Mutating a nanobody against an HPF/RaiA family protein

The target is an HPF/RaiA family ribosome-associated protein from an Acidobacteriota bacterium.

Target sequence: MRMVIGQSTGWPPGSADLIRTRLEFALGRFAGRVRSLRVSCTDVNGARGGVDKRCLISIRLTRSHRVIVIDDVDADHAIAIDRAAHRAARAVARAVEWEHDWRVTPR

Starting nanobody, numbered sequentially along the chain: QVQLQESGGGLVQAGGSLRLSCVASGRTFDLDLHVWFRQAPGKERKFVAAIEDGATSYAESVKGRFTISRDNAKNTVHLQMNSLKPEDTAVYYCHSFDQSTAAQYWGKGTQVTVSS

Predicted complex (target, then binder):
């Protein structure tokens, strides 16, 4: 599964490895359907003035003209990553099911 | 080095339209994912729309009203915003991702204000 991870310098060391591990676990059963996966890790200003961590995941499926985007923000980078990965897996599962239903011959 | 510059913001009455532009300058030819975010006063920055190689995605709150596109003029991404509402009031940020280097770029934002 091809994965490109970009992160700002403010993210903890090892964040890229954590992202790879979580996404491989969450999306591994769909590896044959994922054409490309991009992860953008950035810092954003929190609503209360702190620094939040943004995990943006962009997913292109094989045989699809749609991009799936998951945008998750948390003060804790590991929470943002874990929640984004679970949401990504659900979004991919739904997209794969929709394409299957679309291609089934109607009665 | 890449720099992103948003333009097209301003004050508009509810129901009106604006077209935002994001122009990339510098080494820009491998930028492949472009995203618009917005940040309302006192709120966190939220996803609005994305385009990657012609494929698009939209936040539910803007579907049917906003359209993201990439211009044949190189390195320009647009956000057409129609049927604007006061809740669309925010600073709009352009974000781009370079697939070859994993580099990420942000613009400085453009203010959109929708009056009732």
């Amino acid at each position: 599964m091809r994965m490109v991870i970009g992160q700002s310098t403010g993210w903890p060391p090892g964040s890229a490895d954590l992202i790879r591990t979580r996404l491989e676990f969450a999306l591994g059963r769909f590896a044959g359907r994922v054409r490309s996966l991009r992860v953008s890790c950035t810092d954003v200003n929190g609503a209360r003035g702190g620094v939040d961590k943004r995990c943006l995941i962009s997913i292109r499926l094989t045989r699809s003209h749609r991009v799936i985007v998951i945008d998750d923000v948390d003060a804790d980078h590991a929470i943002a990553i874990d929640r984004a990965a679970h949401r990504a897996a659900r979004a991919v599962a739904r997209a794969v099911e929709w394409e299957h239903d679309w291609r089934v011959t109607p009665r | 080095q890449v720099q992103l510059q948003e333009s097209g913001g301003g004050l508009v009455q509810a129901g009106g339209s604006l077209r935002l532009s994001c122009v990339a300058s510098g080494r820009t030819f491998d930028l492949d994912l472009h995203v618009w975010f917005r940040q309302a006063p006192g709120k966190e920055r939220k996803f609005v729309a994305a385009i990657e190689d012609g494929a698009t995605s939209y936040a539910e709150s803007v579907k049917g009203r906003f359209t993201i596109s990439r211009d044949n003029a190189k390195n320009t991404v647009h956000l057409q915003m129609n049927s604007l509402k006061p809740e669309d009031t925010a600073v709009y940020y352009c974000h781009s991702f370079d697939q070859s280097t994993a580099a990420q770029y942000w613009g400085k934002g453009t203010q959109v204000t929708v009056s009732s």

All structures and binding outcomes here are computed predictions of the interface, with no experiments behind them.

Round 1 combines D32S, A50S, T56V and S57T, which together are predicted to be very harmful. In the starting nanobody, our template, Asp32 in CDR1 forms a salt bridge with the target's Arg38. In CDR2, Ser57 rests against target Val67, while Ala50 and Thr56 graze Val69 and Val67. The variant has no reliable pose. Losing the charge pair may matter, but the four mutations cannot be separated.

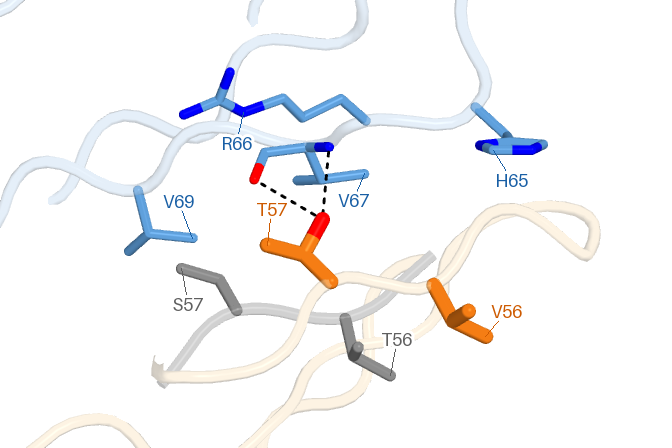
S57T and T56V near target His65, Arg66, Val67 and Val69, with old side chains in gray, new ones in orange and target residues in blue. The close-ups each come from a single predicted structure, whose polar contacts are dashed; some don't hold up in repeat predictions, and the text doesn't count them.

Round 2 tries S57F alone, and predicted binding diminishes sharply. Target Val67 might seem a natural partner for a hydrophobic ring, but the model cannot place this variant with confidence. Phenylalanine may be too large for the space serine occupies.

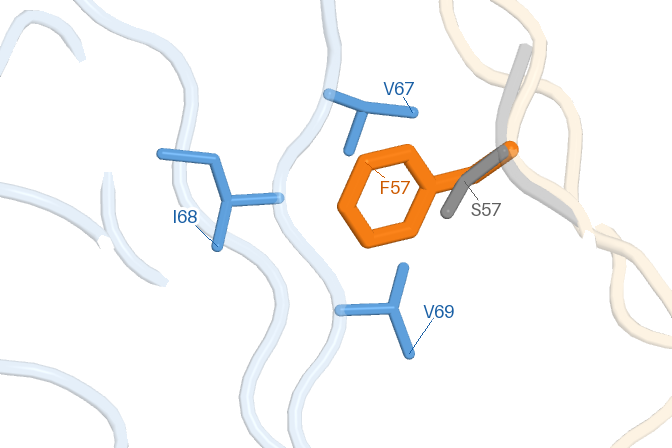
S57F, overlaid on the template's pose, beside target Val67, Ile68 and Val69.

D32A, T56A, S57A and Q99Y, in round 3, are predicted to be strongly harmful. The set removes two polar partners of target Arg38, the Asp32 carboxylate and the hydrogen-bonding amide of Gln99 in CDR3, and trims two side chains beside target Val67. No dependable pose results, and no single mutation can be blamed.

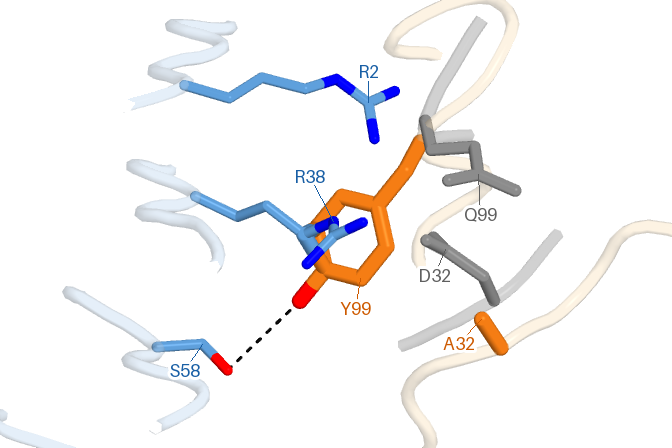
Q99Y and D32A with target Arg2, Arg38 and Ser58.

Round 4 brings S57D, which is predicted to be harmless, though no improvement. Aspartate keeps the packing on target Val67 and adds a salt bridge to Arg66 and a hydrogen bond to the Val69 backbone. Elsewhere, nanobody Leu33 gains contact with target Arg38, while nanobody Gln104 loses its hydrogen bond to the target's Gly6 backbone. The gains and costs may cancel, and the template keeps serine.

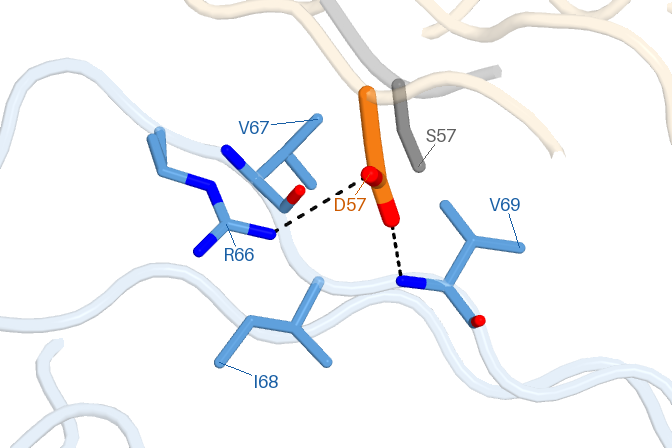
S57D beside target Arg66, Val67, Ile68 and Val69.

In round 5, F97D is predicted to diminish binding greatly. The template's Phe97, in CDR3, lies across target Val4, Gly6, Arg38 and Ser40. Aspartate could in principle pair with the arginine, yet no convincing complex emerges. This patch probably prefers nonpolar cover to a partly buried charge.

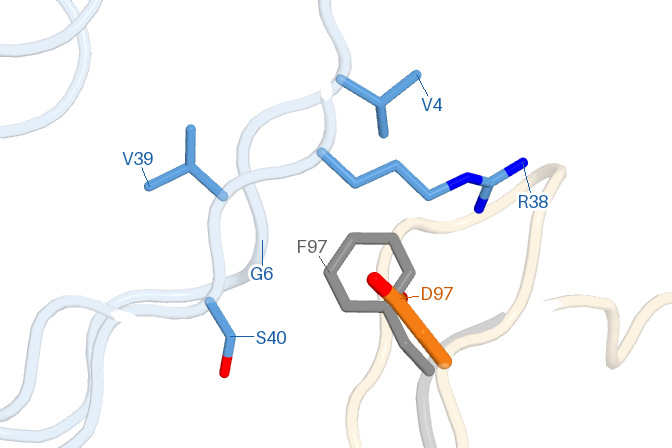
F97D with target Val4, Gly6, Arg38, Val39 and Ser40.

Round 6 makes D53N in CDR2, and it is predicted to be very harmful. Asp53 only brushes target Arg60, but its neutral counterpart leaves the pose uncertain. So light a contact hardly explains the result, although attraction between opposite charges can reach beyond direct touch.

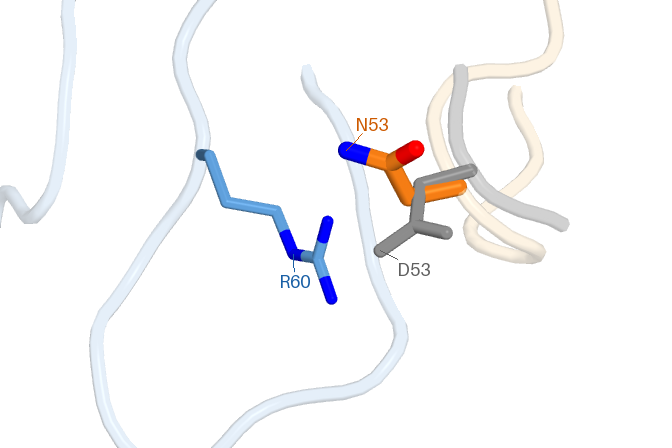
D53N beside target Arg60.

Round 7 groups D32W, A50P, T56V and F97L, and predicted binding falls steeply. Tryptophan removes the salt bridge to target Arg38, proline constrains the backbone near target Val69, valine removes a hydroxyl near target Val67, and leucine shrinks the cover over target Val4. Without a trustworthy pose, their effects cannot be told apart.

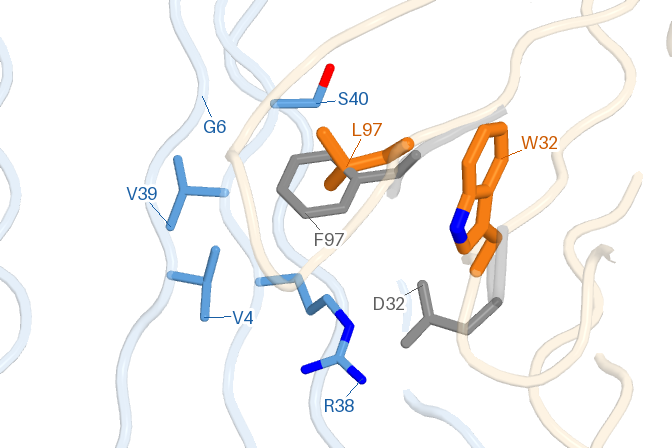
F97L and D32W, overlaid on the template's pose, with target Val4, Gly6, Arg38 and Ser40.

A102L, the CDR3 mutation of round 8, is predicted to be harmful. Ala102 skims the target strand at Val4, Ile5 and Gly6. With leucine the placement becomes doubtful, perhaps because the loop runs too close to that strand for a longer side chain.

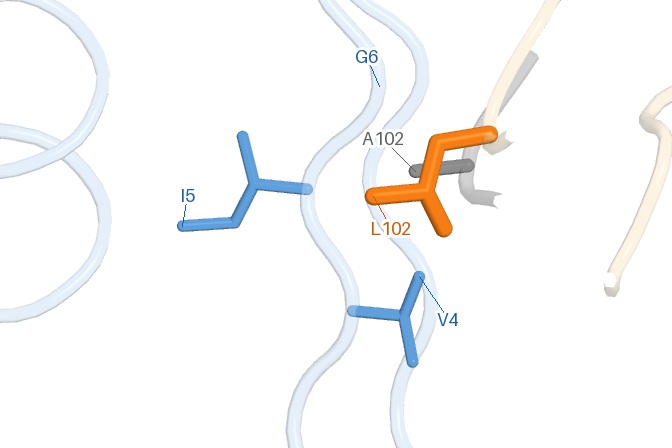
A102L next to target Val4, Ile5 and Gly6.

Round 9 takes F97L by itself, and it is predicted to boost binding greatly. Leucine keeps the packing on target Val4 and Arg38 and gives up Gly6 and Ser40. Meanwhile, nanobody Asp53 gains salt bridges to target Arg35 and Arg60. A smaller side chain that is still nonpolar may let the nanobody settle more favorably. This also suggests that the trouble in round 7 involved the other mutations. The template now carries Leu97.

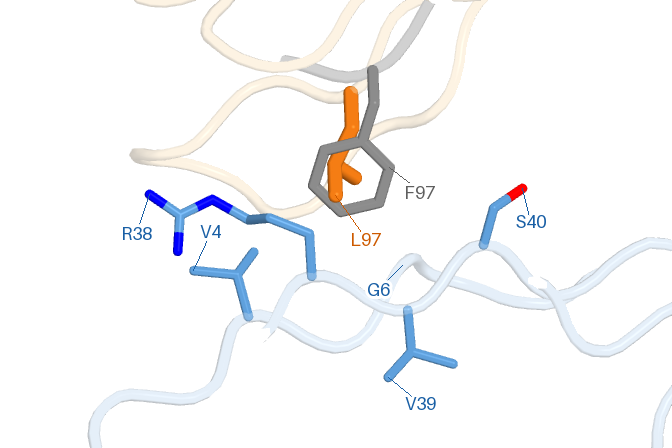
F97L with target Val4, Gly6, Arg38, Val39 and Ser40.

In round 10, G54Y in CDR2 is predicted to be harmful. Glycine lightly touches target His65, whereas tyrosine finds no lasting partner, and the neighboring Asp53 loses its salt bridge to target Arg35. In this template, the mutation may shift the loop without adding any useful packing.

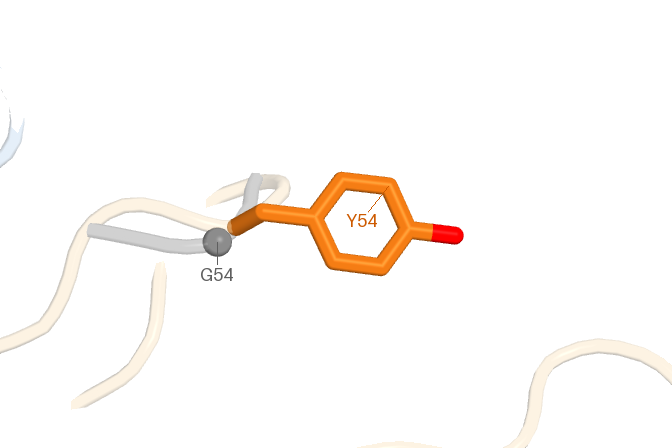
G54Y, with no target residue close enough to be drawn.

Round 11 applies D53E, A55E, H95L and L97F, a set predicted to diminish binding severely. It lengthens the acid paired with target Arg35 and Arg60, and puts a charge where Ala55 nestles against target Arg60, Arg66 and Val67. It also removes the His95 hydrogen bond to target Ser40 and reverses round 9. No credible pose remains, and any of these could contribute.

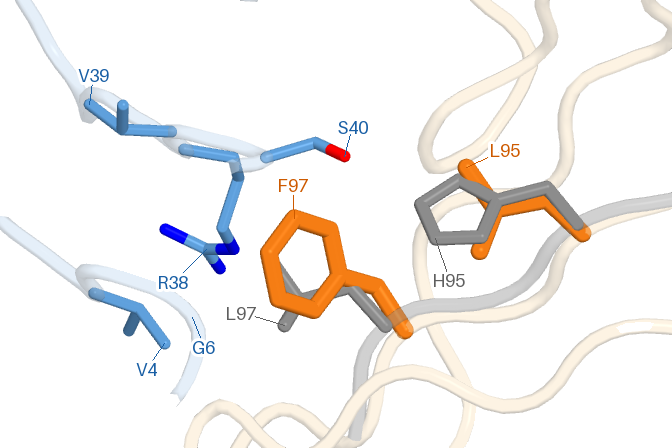
L97F and H95L, overlaid on the template's pose, with target Val4, Gly6, Arg38 and Ser40.

S57G, in round 12, is predicted to be helpful. In the current template, Ser57 hydrogen bonds to the target's Val67 backbone and packs against Val67 and Val69. Glycine keeps only a faint touch on Val67, so the contacts do not explain the gain. Extra room or backbone freedom may help, which would fit aspartate being tolerated and phenylalanine faring badly. Gly57 joins the template.

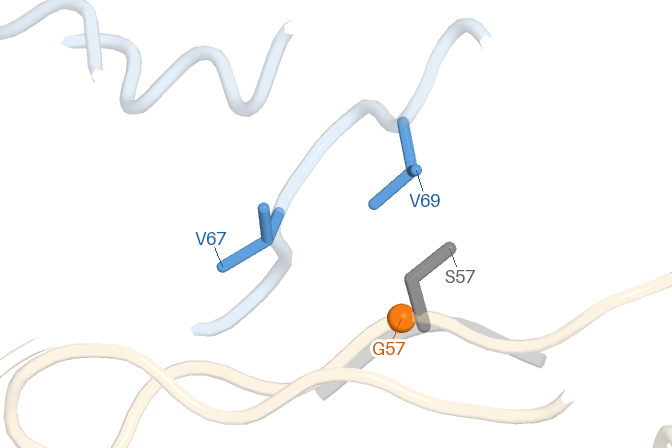
S57G beside target Val67 and Val69.

Round 13 tests L33T in CDR1, and the prediction is that it is very harmful. Leucine packs against target Arg38 and Ser58, while threonine offers a hydrogen bond to Arg38 instead. Nanobody Glu52 also loses its hydrogen bond to target Ser58, and Leu97 loses contact with target Val4. Here the new bond apparently cannot make up for the lost contacts.

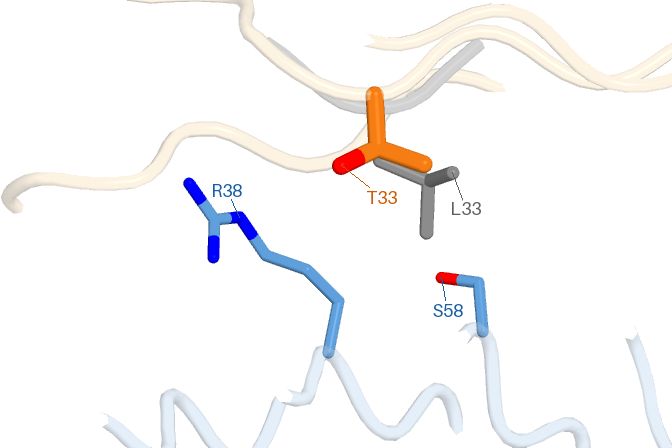
L33T with target Arg38 and Ser58.

Round 14 combines L33T with G54F, Q99P and S100Y, and the group is predicted to boost binding. Thr33 again hydrogen bonds to target Arg38, and Pro99 packs against that arginine where glutamine made a hydrogen bond. Phe54 only grazes target His65, and Tyr100, like the serine before it, has no steady contact.

The surroundings change too. The backbone of nanobody Leu31 now hydrogen bonds to target Arg38, and nanobody Glu52 gains packing on Arg38 and a salt bridge to Arg60. The Asp32 salt bridge is lost, as are the hydrogen bonds from Glu52 to target Ser58 and from His95 to target Ser40. Since L33T alone is predicted to be harmful, its companions seem to change what suits this position, though none can be singled out. All four enter the template.

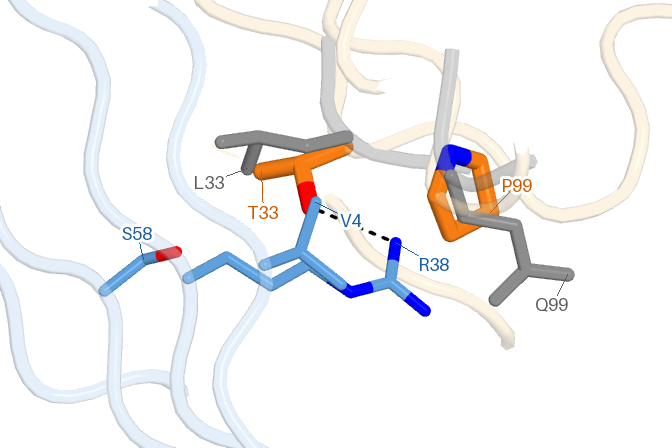
L33T and Q99P with target Val4, Arg38 and Ser58.

With E52H in round 15, predicted binding diminishes drastically. Glu52 in CDR2 hydrogen bonds to target Ser36, and both packs against and forms salt bridges with Arg38 and Arg60. Histidine has no negative charge to offer these arginines, which plausibly explains why the model no longer finds a secure pose.

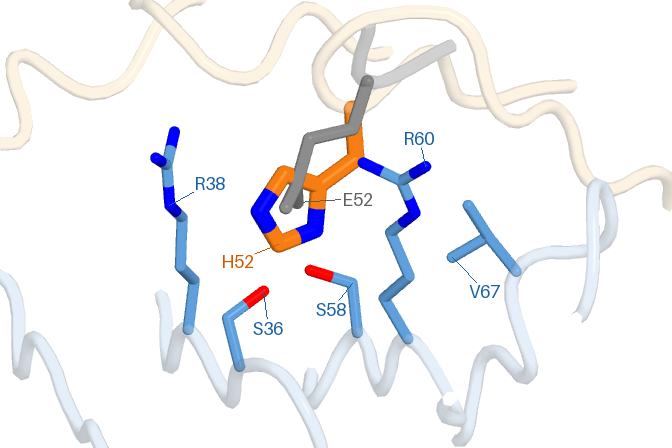
E52H among target Ser36, Arg38, Ser58, Arg60 and Val67.

Round 16 makes D32I, D53I, F54M and G57P, together predicted to be highly harmful. Asp32, Phe54 and Gly57 only brush the target, but Asp53 holds a salt bridge to target Arg60. The variant cannot be placed reliably. Removing two acids from a basic surface and stiffening CDR2 with proline are both possible causes.

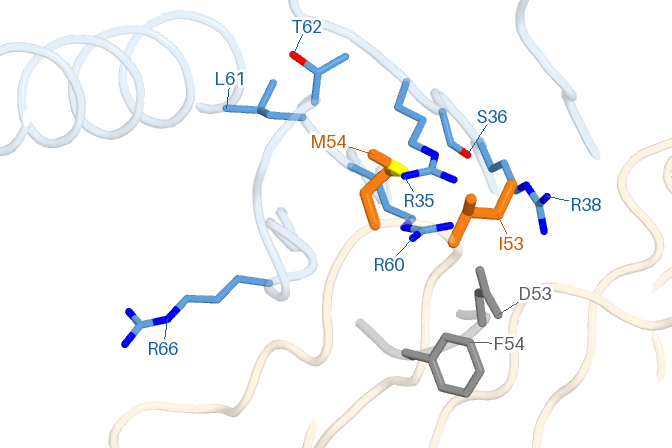
D53I and F54M, overlaid on the template's pose, near target Arg35, Arg38, Arg60 and Arg66.

The best design overall is the template from round 14, carrying L33T, G54F, S57G, F97L, Q99P and S100Y. Its modelled interface is confident, and it is predicted to bind far better than the starting nanobody.

Final sequence: QVQLQESGGGLVQAGGSLRLSCVASGRTFDLDTHVWFRQAPGKERKFVAAIEDFATGYAESVKGRFTISRDNAKNTVHLQMNSLKPEDTAVYYCHSLDPYTAAQYWGKGTQVTVSS

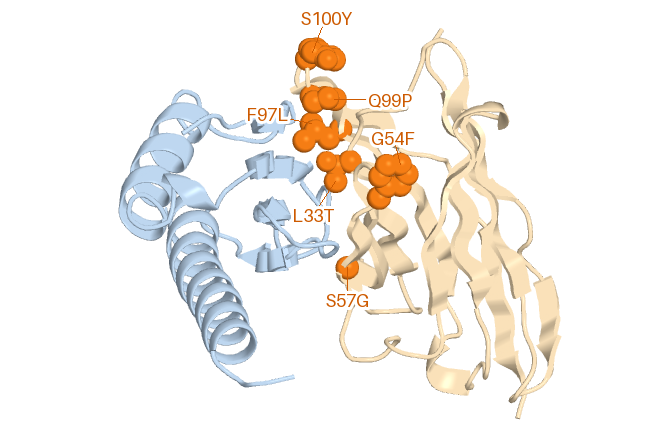
The final complex, with the target in pale blue, the nanobody in pale orange and the mutated side chains as orange spheres.

The predictions favor a binder organized around the target's Arg38 and Arg60. Nanobody positions 52 and 53 are best kept acidic, with Glu52 reaching both arginines and Asp53 pairing with Arg60. Position 97 favors a moderate nonpolar side chain, leucine, against target Val4 and Arg38. Position 33 favors leucine's packing unless threonine arrives with its round 14 companions.

Along target His65 to Val67, the favored CDR2 lies close, with Ala55 packing, Thr56 making backbone hydrogen bonds and glycine at 57. The modelled interface also rests on residues never varied here. Framework Phe37 packs on target Arg54 and Leu56, Phe47 on Val69 and Asp71, and Trp106 on Thr42. Nanobody Arg45 makes a backbone hydrogen bond to target Arg54, and Gln104 bonds to the target backbone at Gly6 and Cys41.

The predictions argue against removing the negative charge at 52 or 53, putting an acid at 97, adding bulk at 57 or 102, and introducing tyrosine at 54 on its own. On this target, they favor well-placed acids and a close fit over simply adding contacts.